# Designing a nanobody against pyridoxamine 5'-phosphate oxidase

The target is pyridoxamine 5'-phosphate oxidase from Streptomyces.

Target sequence: MTETEADPHTEPAPPRGGPERKRHVLDRLAKEHDAWVATASSDGEPCLVPLSFVWDRGTLLMCTRRTNPTALNLTPGGPAVVTLDATRDVVHIEGTAVLEEGSGLDPASADAFAAALGWDPRDRKSWVYLRVTPHTVKSWREVNELAGRELMREGNWLV

Starting nanobody, numbered sequentially along the chain: DVQLVESGGGLVQPGGSLRLSCAASGFTFSSYTMGWFRQAPGKEREFIGAISSSGGSTYYAISERGRFTISRDNSKNTLYLQMNSLRPEDTAVYYCAATRLALEMGKDIEVYAYWGQGTLVTVSS

A model of the two together, with the target as the first chain:
């Protein structure tokens, strides 16, 4: 909507409460498998790429080639920011990411990844998993949801 | 069963154009990133380009940008490759392939779970 027009028939829906937002976020994480992932080099050079993921026991399990900048930036592990698609239905996740080898990964996690994505990298030497453990989760749709957007703080759901 | 079937290959003169199709069945086409690859005789299979599951984004190998256009029609479960300004070095078997992974991953041949049998394109006078 432009600032020069008023449309009384497009008023934003009432803001969702915290429990409803959490439910919506968890539903999206369970159903969707693509996200934008931001990392940075030790010099602060940003990297933003789309990666496929599964929501696995409260974390995001993803996969990339060892030589890709995302993997290099997480050697050793470090901060990552993850956002789902849709800038008007925001799911913004800040967390700590670590690389995990397929040989050290819980087989149930590797199985879940393979089932969701139809592709199984656990035995491929050129590939490594990455796991983002969320510490901050924010969700909002319109500007009337900016208040209350923080759903997780310091790794604990607030709702 | 999953099937990918390429068609539209054939003999074409240098400078000509050709449109390849890839008919998909046995999986939810609209959930997959689709890629085109080719293999010239005696060469490794090489990436041409890929298109996101929605069709909203494409990614091309640098050498092919501007001559080839990838599109898809999710209502028909069909992937397309429009090839223009063809050259003898474009002679190859052309393959379509499918992956559930994101478009950026689609340049990597290792991520593709499903492959077609290929269609031969010969560019010769």

All structures and binding changes here come from computer prediction, and none has been measured in the lab.

## The CDR2 and CDR3 loops

What happens when the binder changes serine 53 to lysine and glutamate 104 to phenylalanine? The pair is predicted to boost binding, and the variant becomes the working design. The starting nanobody has no reliable placement on the target. Now its Lys53, in CDR2, forms a salt bridge with target Asp34, while its Phe104, in CDR3, rests against target Val49 and Pro50. That nonpolar patch plausibly suits a ring better than a carboxylate, though either substitution could be responsible.

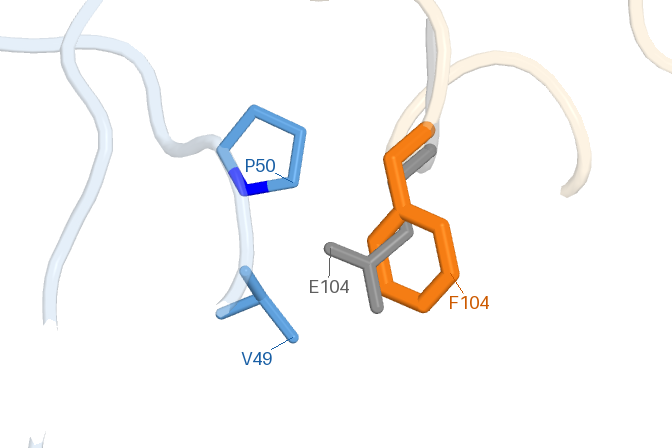
Glutamate 104 to phenylalanine, with the old side chain gray, the new one orange, and target Val49 and Pro50 blue. The close-ups each come from a single predicted structure, whose polar contacts are dashed; the text goes by what most predictions agree on, which may be fewer bonds.

How does CDR3 respond to changing methionine 105 to tryptophan and glutamate 110 to isoleucine? The predicted effect is strongly negative. In the working design, binder Met105 lies against target Leu51 and Trp127. Binder Glu110 forms salt bridges with target Arg65 and Arg124, a backbone hydrogen bond with Trp119 and a hydrogen bond with Trp127. The variant cannot be placed with confidence. Isoleucine cannot pair with arginines, and tryptophan may be too bulky.

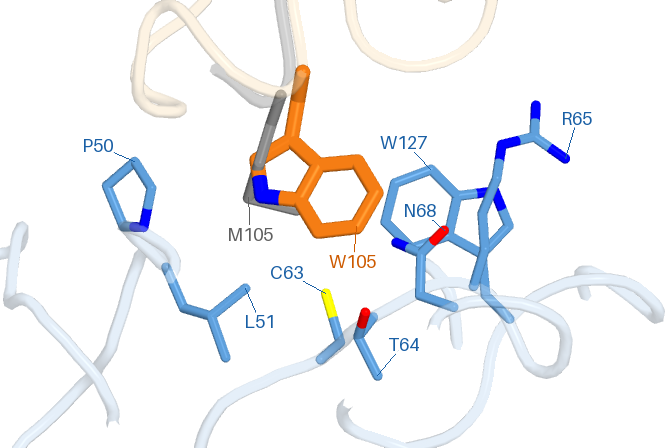
Methionine 105 to tryptophan, near target Leu51, Thr64 and Trp127.

What about methionine 105 to phenylalanine, with alanine 113 to proline, also in CDR3? This trial is predicted to improve binding, and both substitutions are carried forward. Binder Phe105 keeps methionine's contacts with target Leu51 and Trp127 and adds Thr64, suggesting that a flat ring fits well. Binder Pro113 grazes target Gly118, as alanine did, and now Trp119 too.

Nearby packing shifts. Binder Phe104 gains target Leu51, while binder Leu101, Ala102 and Asp108 stop packing against target Ser52, Asp34 and Trp127, respectively.

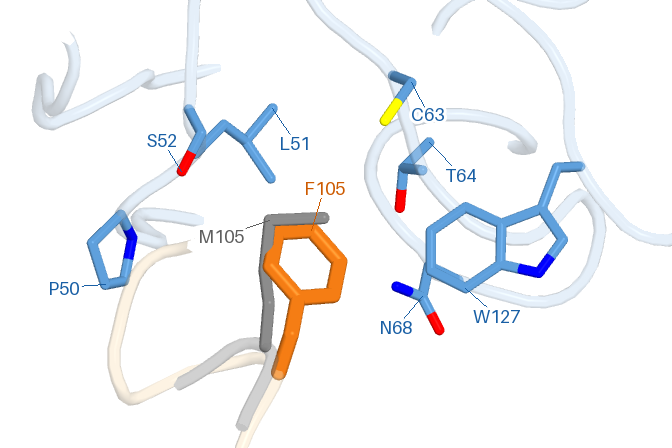
Methionine 105 to phenylalanine, beside target Leu51, Thr64 and Trp127.

What follows from changing phenylalanine 105 to serine and glycine 106 to alanine? The pair is predicted to diminish binding and is dropped. Binder Ser105 only brushes target Leu51 and Trp127, probably because it is too small and polar to replace the ring. Binder position 106 makes no lasting contact either way. Binder Phe104 also loses target Leu51. New packing, of binder Ala102 against target Pro50 and Leu51 and of binder Asp108 against target Arg65, apparently does not compensate.

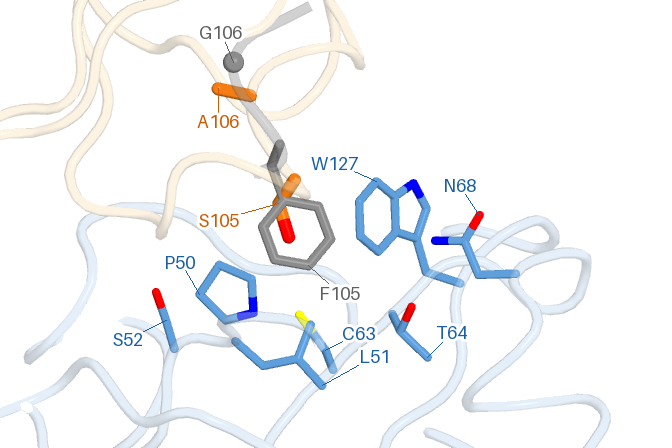
Phenylalanine 105 to serine and glycine 106 to alanine, with target Leu51, Thr64 and Trp127.

## Around the target's Arg65 and Trp119

Where does changing aspartate 108 to tryptophan and proline 113 to isoleucine lead? It is predicted to impair binding severely, so the working design stands. There, binder Asp108 in CDR3 forms a salt bridge with target Arg65, while binder Pro113 lightly touches target Gly118 and Trp119. The variant has no dependable pose to inspect. Replacing a small acid with a large neutral ring is a plausible cause, but losing proline's constraint on the loop could matter too.

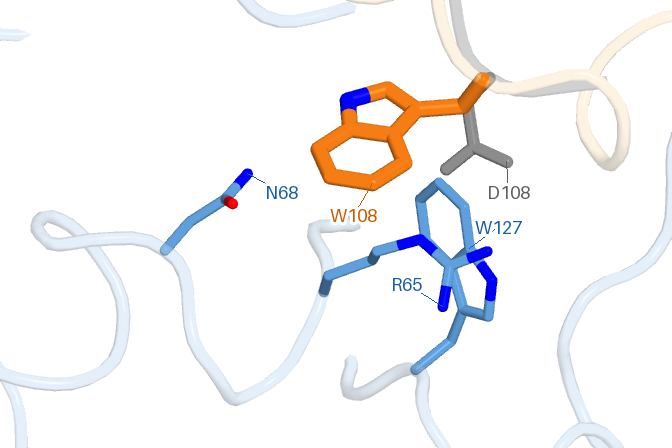
Aspartate 108 to tryptophan, overlaid on the working design's pose, with target Arg65, Asn68 and Trp127.

How does the binder fare with phenylalanine 105 to glycine and glutamate 110 to serine? The predicted effect is negative and large, and no convincing complex emerges. Glycine has no side chain to lay against target Leu51, Thr64 and Trp127, and serine has no charge to offer target Arg65 and Arg124. Hydrophobic packing and charge pairing are removed together, so their costs cannot be separated.

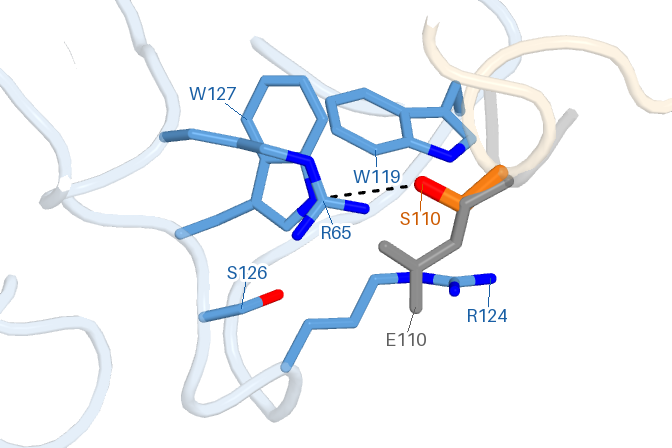
Glutamate 110 to serine, among target Arg65, Trp119, Arg124 and Trp127.

What comes of leucine 101 to isoleucine and phenylalanine 105 to tyrosine? Together they are predicted to diminish binding sharply. Before the change, binder Leu101 in CDR3 packs against target Leu117 and Trp119, and binder Phe105 against target Leu51, Thr64 and Trp127. Afterward, the nanobody's placement is uncertain. Isoleucine branches closer to the backbone, and tyrosine adds a hydroxyl that needs room and a polar partner. Either might disturb a close fit, however conservative it looks.

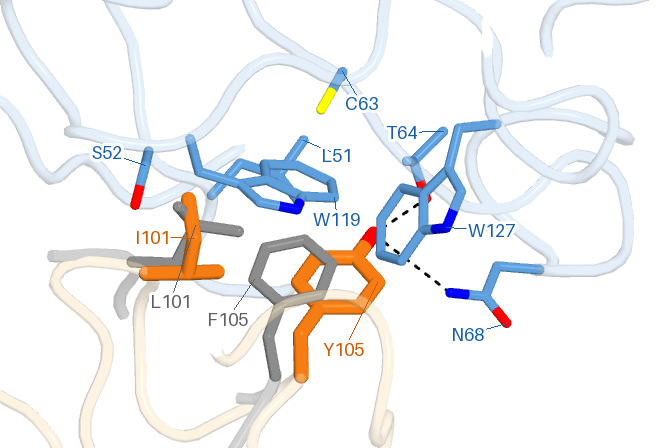
Leucine 101 to isoleucine and phenylalanine 105 to tyrosine, with target Leu51, Thr64, Trp119 and Trp127.

## The target's Asp34 and its nonpolar patches

What is the effect of lysine 53 to tyrosine and leucine 101 to glycine? This trial is predicted to impair binding greatly, leaving no trustworthy pose. Tyrosine lacks the positive charge that pairs binder Lys53 with target Asp34. Glycine gives up the side chain that meets target Leu117 and Trp119, and it may also loosen the loop.

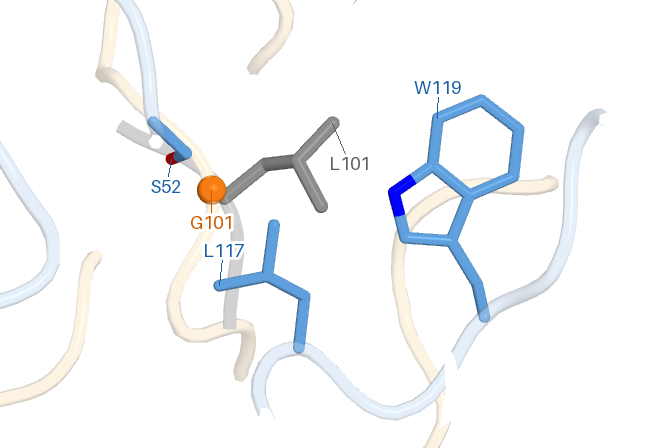
Leucine 101 to glycine, near target Ser52, Leu117 and Trp119.

What if the binder changes leucine 101 to phenylalanine and phenylalanine 104 to valine? A strongly negative effect is predicted, and the variant finds no clear placement. Both positions stay hydrophobic, which suggests that shape matters. A ring at 101 may crowd target Leu117 and Trp119, while valine at 104 may be too short to cover target Val49, Pro50 and Leu51 as phenylalanine does.

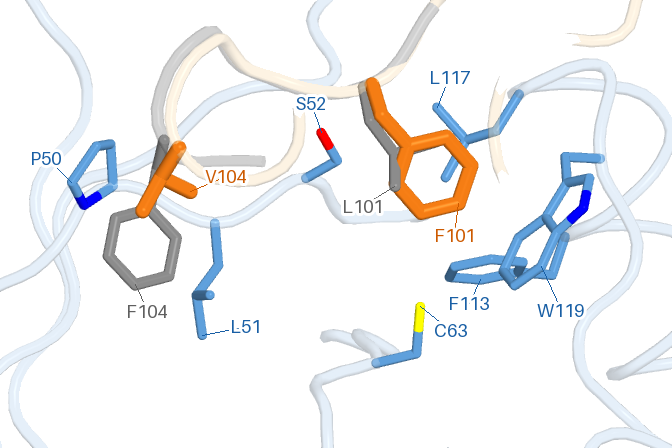
Leucine 101 to phenylalanine and phenylalanine 104 to valine, with target Pro50, Leu51, Leu117 and Trp119.

How do lysine 53 to arginine and proline 113 to leucine compare with the working design? They are predicted to diminish binding markedly, with no reliable complex to examine. Arginine could in principle preserve the salt bridge to target Asp34, and binder Pro113 only skims target Gly118 and Trp119. The contacts therefore do not explain the result, although proline may help to shape CDR3.

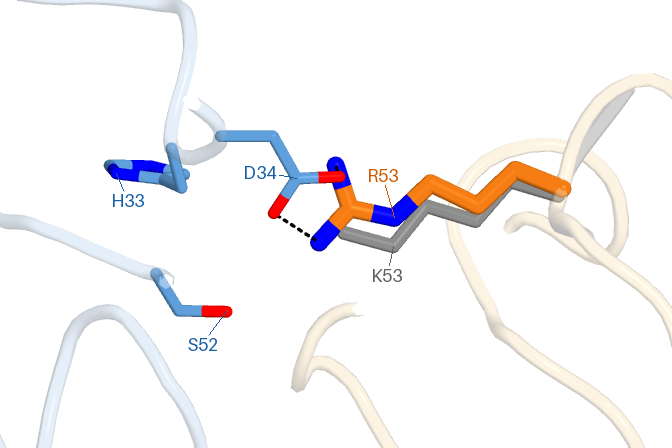
Lysine 53 to arginine, beside target His33, Asp34 and Ser52.

What do arginine 100 to asparagine and alanine 102 to tyrosine do in CDR3? The predicted effect is heavily negative, and the pose becomes uncertain. In the working design, binder Arg100 hydrogen-bonds to the backbone of target Ala116 and leans on Leu117, which the shorter asparagine may not reach. Binder Ala102 makes a backbone hydrogen bond with target Ser52, a close approach that a bulky tyrosine could obstruct.

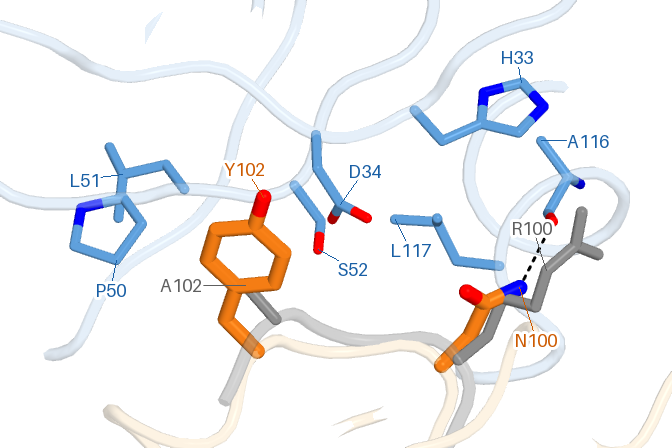
Arginine 100 to asparagine and alanine 102 to tyrosine, with target Asp34, Ser52, Ala116 and Leu117.

## Along the target's strand from Val49 to Ser52

How does alanine 102 to isoleucine fare alongside valine 111 to leucine? The pair is predicted to impair binding badly, and the nanobody no longer settles in a credible position. Isoleucine might crowd the backbone hydrogen bond to target Ser52. Alternatively, leucine might fit poorly where binder Val111, further along CDR3, nestles against target Trp119 and Trp127.

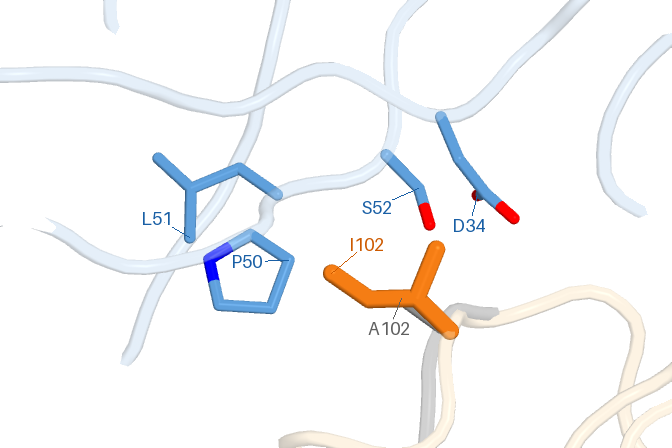
Alanine 102 to isoleucine, overlaid on the working design's pose, with target Asp34, Pro50, Leu51 and Ser52.

What results from phenylalanine 104 to glutamate and proline 113 to glycine? These substitutions are predicted to diminish binding steeply, and the variant's position on the target is unresolved. Glutamate would bring a charge to the nonpolar patch of target Val49, Pro50 and Leu51 that binder Phe104 covers. Glycine removes the proline ring beside target Gly118 and Trp119 and may leave CDR3 too flexible.

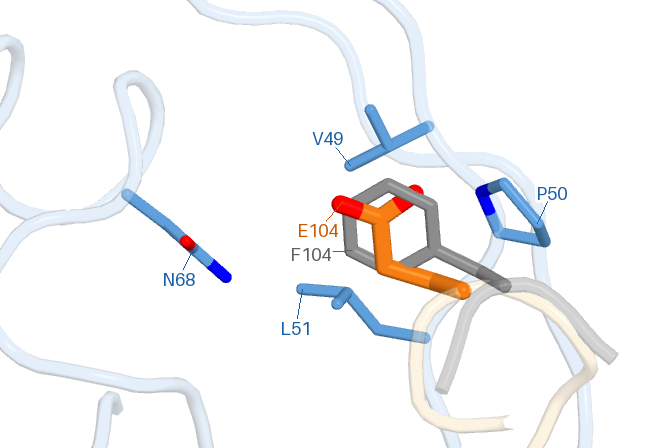
Phenylalanine 104 to glutamate, beside target Val49, Pro50 and Leu51.

What happens with alanine 102 to valine and leucine 103 to phenylalanine? The predicted effect is positive, and both join the working design. Binder Val102 retains the backbone hydrogen bond to target Ser52 and adds packing against Asp34, Pro50 and Leu51. Valine may fill space that alanine leaves open without overfilling it. Binder position 103 has no persistent target contact before or after, though an indirect contribution remains possible.

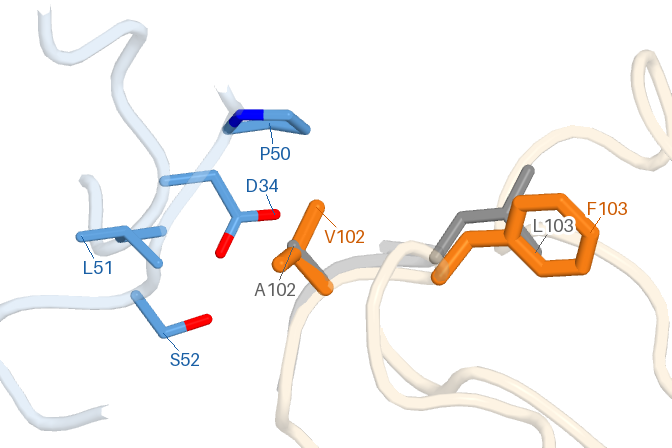
Alanine 102 to valine and leucine 103 to phenylalanine, with target Asp34, Pro50, Leu51 and Ser52.

How does the binder respond to phenylalanine 104 to leucine and glutamate 110 to aspartate? The pair is predicted to impair binding and is not kept. Binder Leu104 still meets target Val49 and Pro50 but loses Leu51. Binder Asp110 preserves the salt bridges to target Arg65 and Arg124 and the hydrogen bonds to Trp119 and Trp127, and it adds packing and a backbone hydrogen bond with Arg124. Reduced coverage at 104 is the more visible explanation, though the shorter acid could also strain the loop.

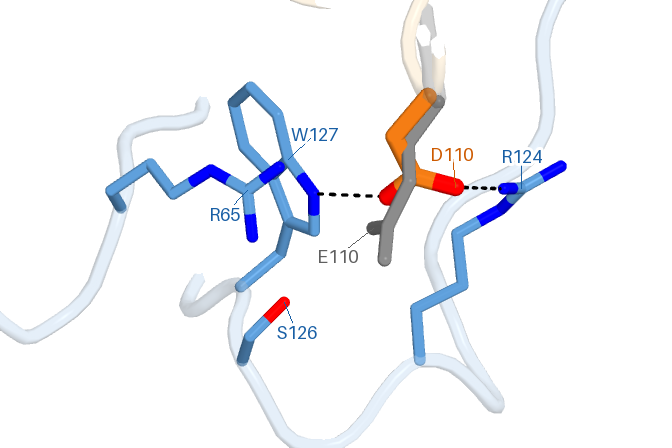
Glutamate 110 to aspartate, among target Arg65, Arg124, Ser126 and Trp127.

## The whole interface

The best design overall changes serine 53 to lysine, alanine 102 to valine, leucine 103 to phenylalanine, glutamate 104 to phenylalanine, methionine 105 to phenylalanine and alanine 113 to proline. Together these are predicted to improve binding greatly over the start, and the modelled interface carries moderate confidence.

Final nanobody: DVQLVESGGGLVQPGGSLRLSCAASGFTFSSYTMGWFRQAPGKEREFIGAISKSGGSTYYAISERGRFTISRDNSKNTLYLQMNSLRPEDTAVYYCAATRLVFFFGKDIEVYPYWGQGTLVTVSS

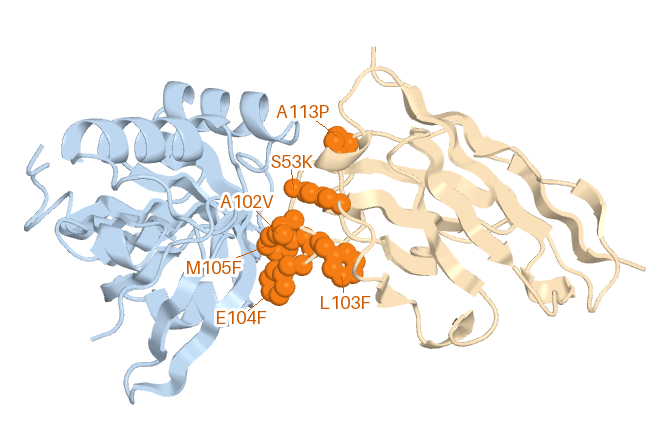
The final complex, with the target pale blue, the binder pale orange and the side chains that differ from the start as orange spheres.

The predictions favor a binder whose CDR3 covers two nonpolar areas of the target. Binder Val102, Phe104 and Phe105 gather around target Leu51, with a small branched side chain at 102 and plain aromatic rings at 104 and 105. Binder Arg100, Leu101, Val111 and Pro113 cover the area formed by target Leu117, Trp119 and Trp127. Complementary charges complete the interface: lysine at binder position 53 for target Asp34, aspartate at 108 for target Arg65, and glutamate at 110 for target Arg65 and Arg124.

The predictions disfavor variants that remove those charges, shrink the side chains at 104 or 105 or make them polar, replace the leucine at 101, or go larger than valine at 102 or phenylalanine at 105. Because every trial changes two positions, each single preference is an inference, but the pattern favors closely fitted hydrophobic side chains flanked by matched charges.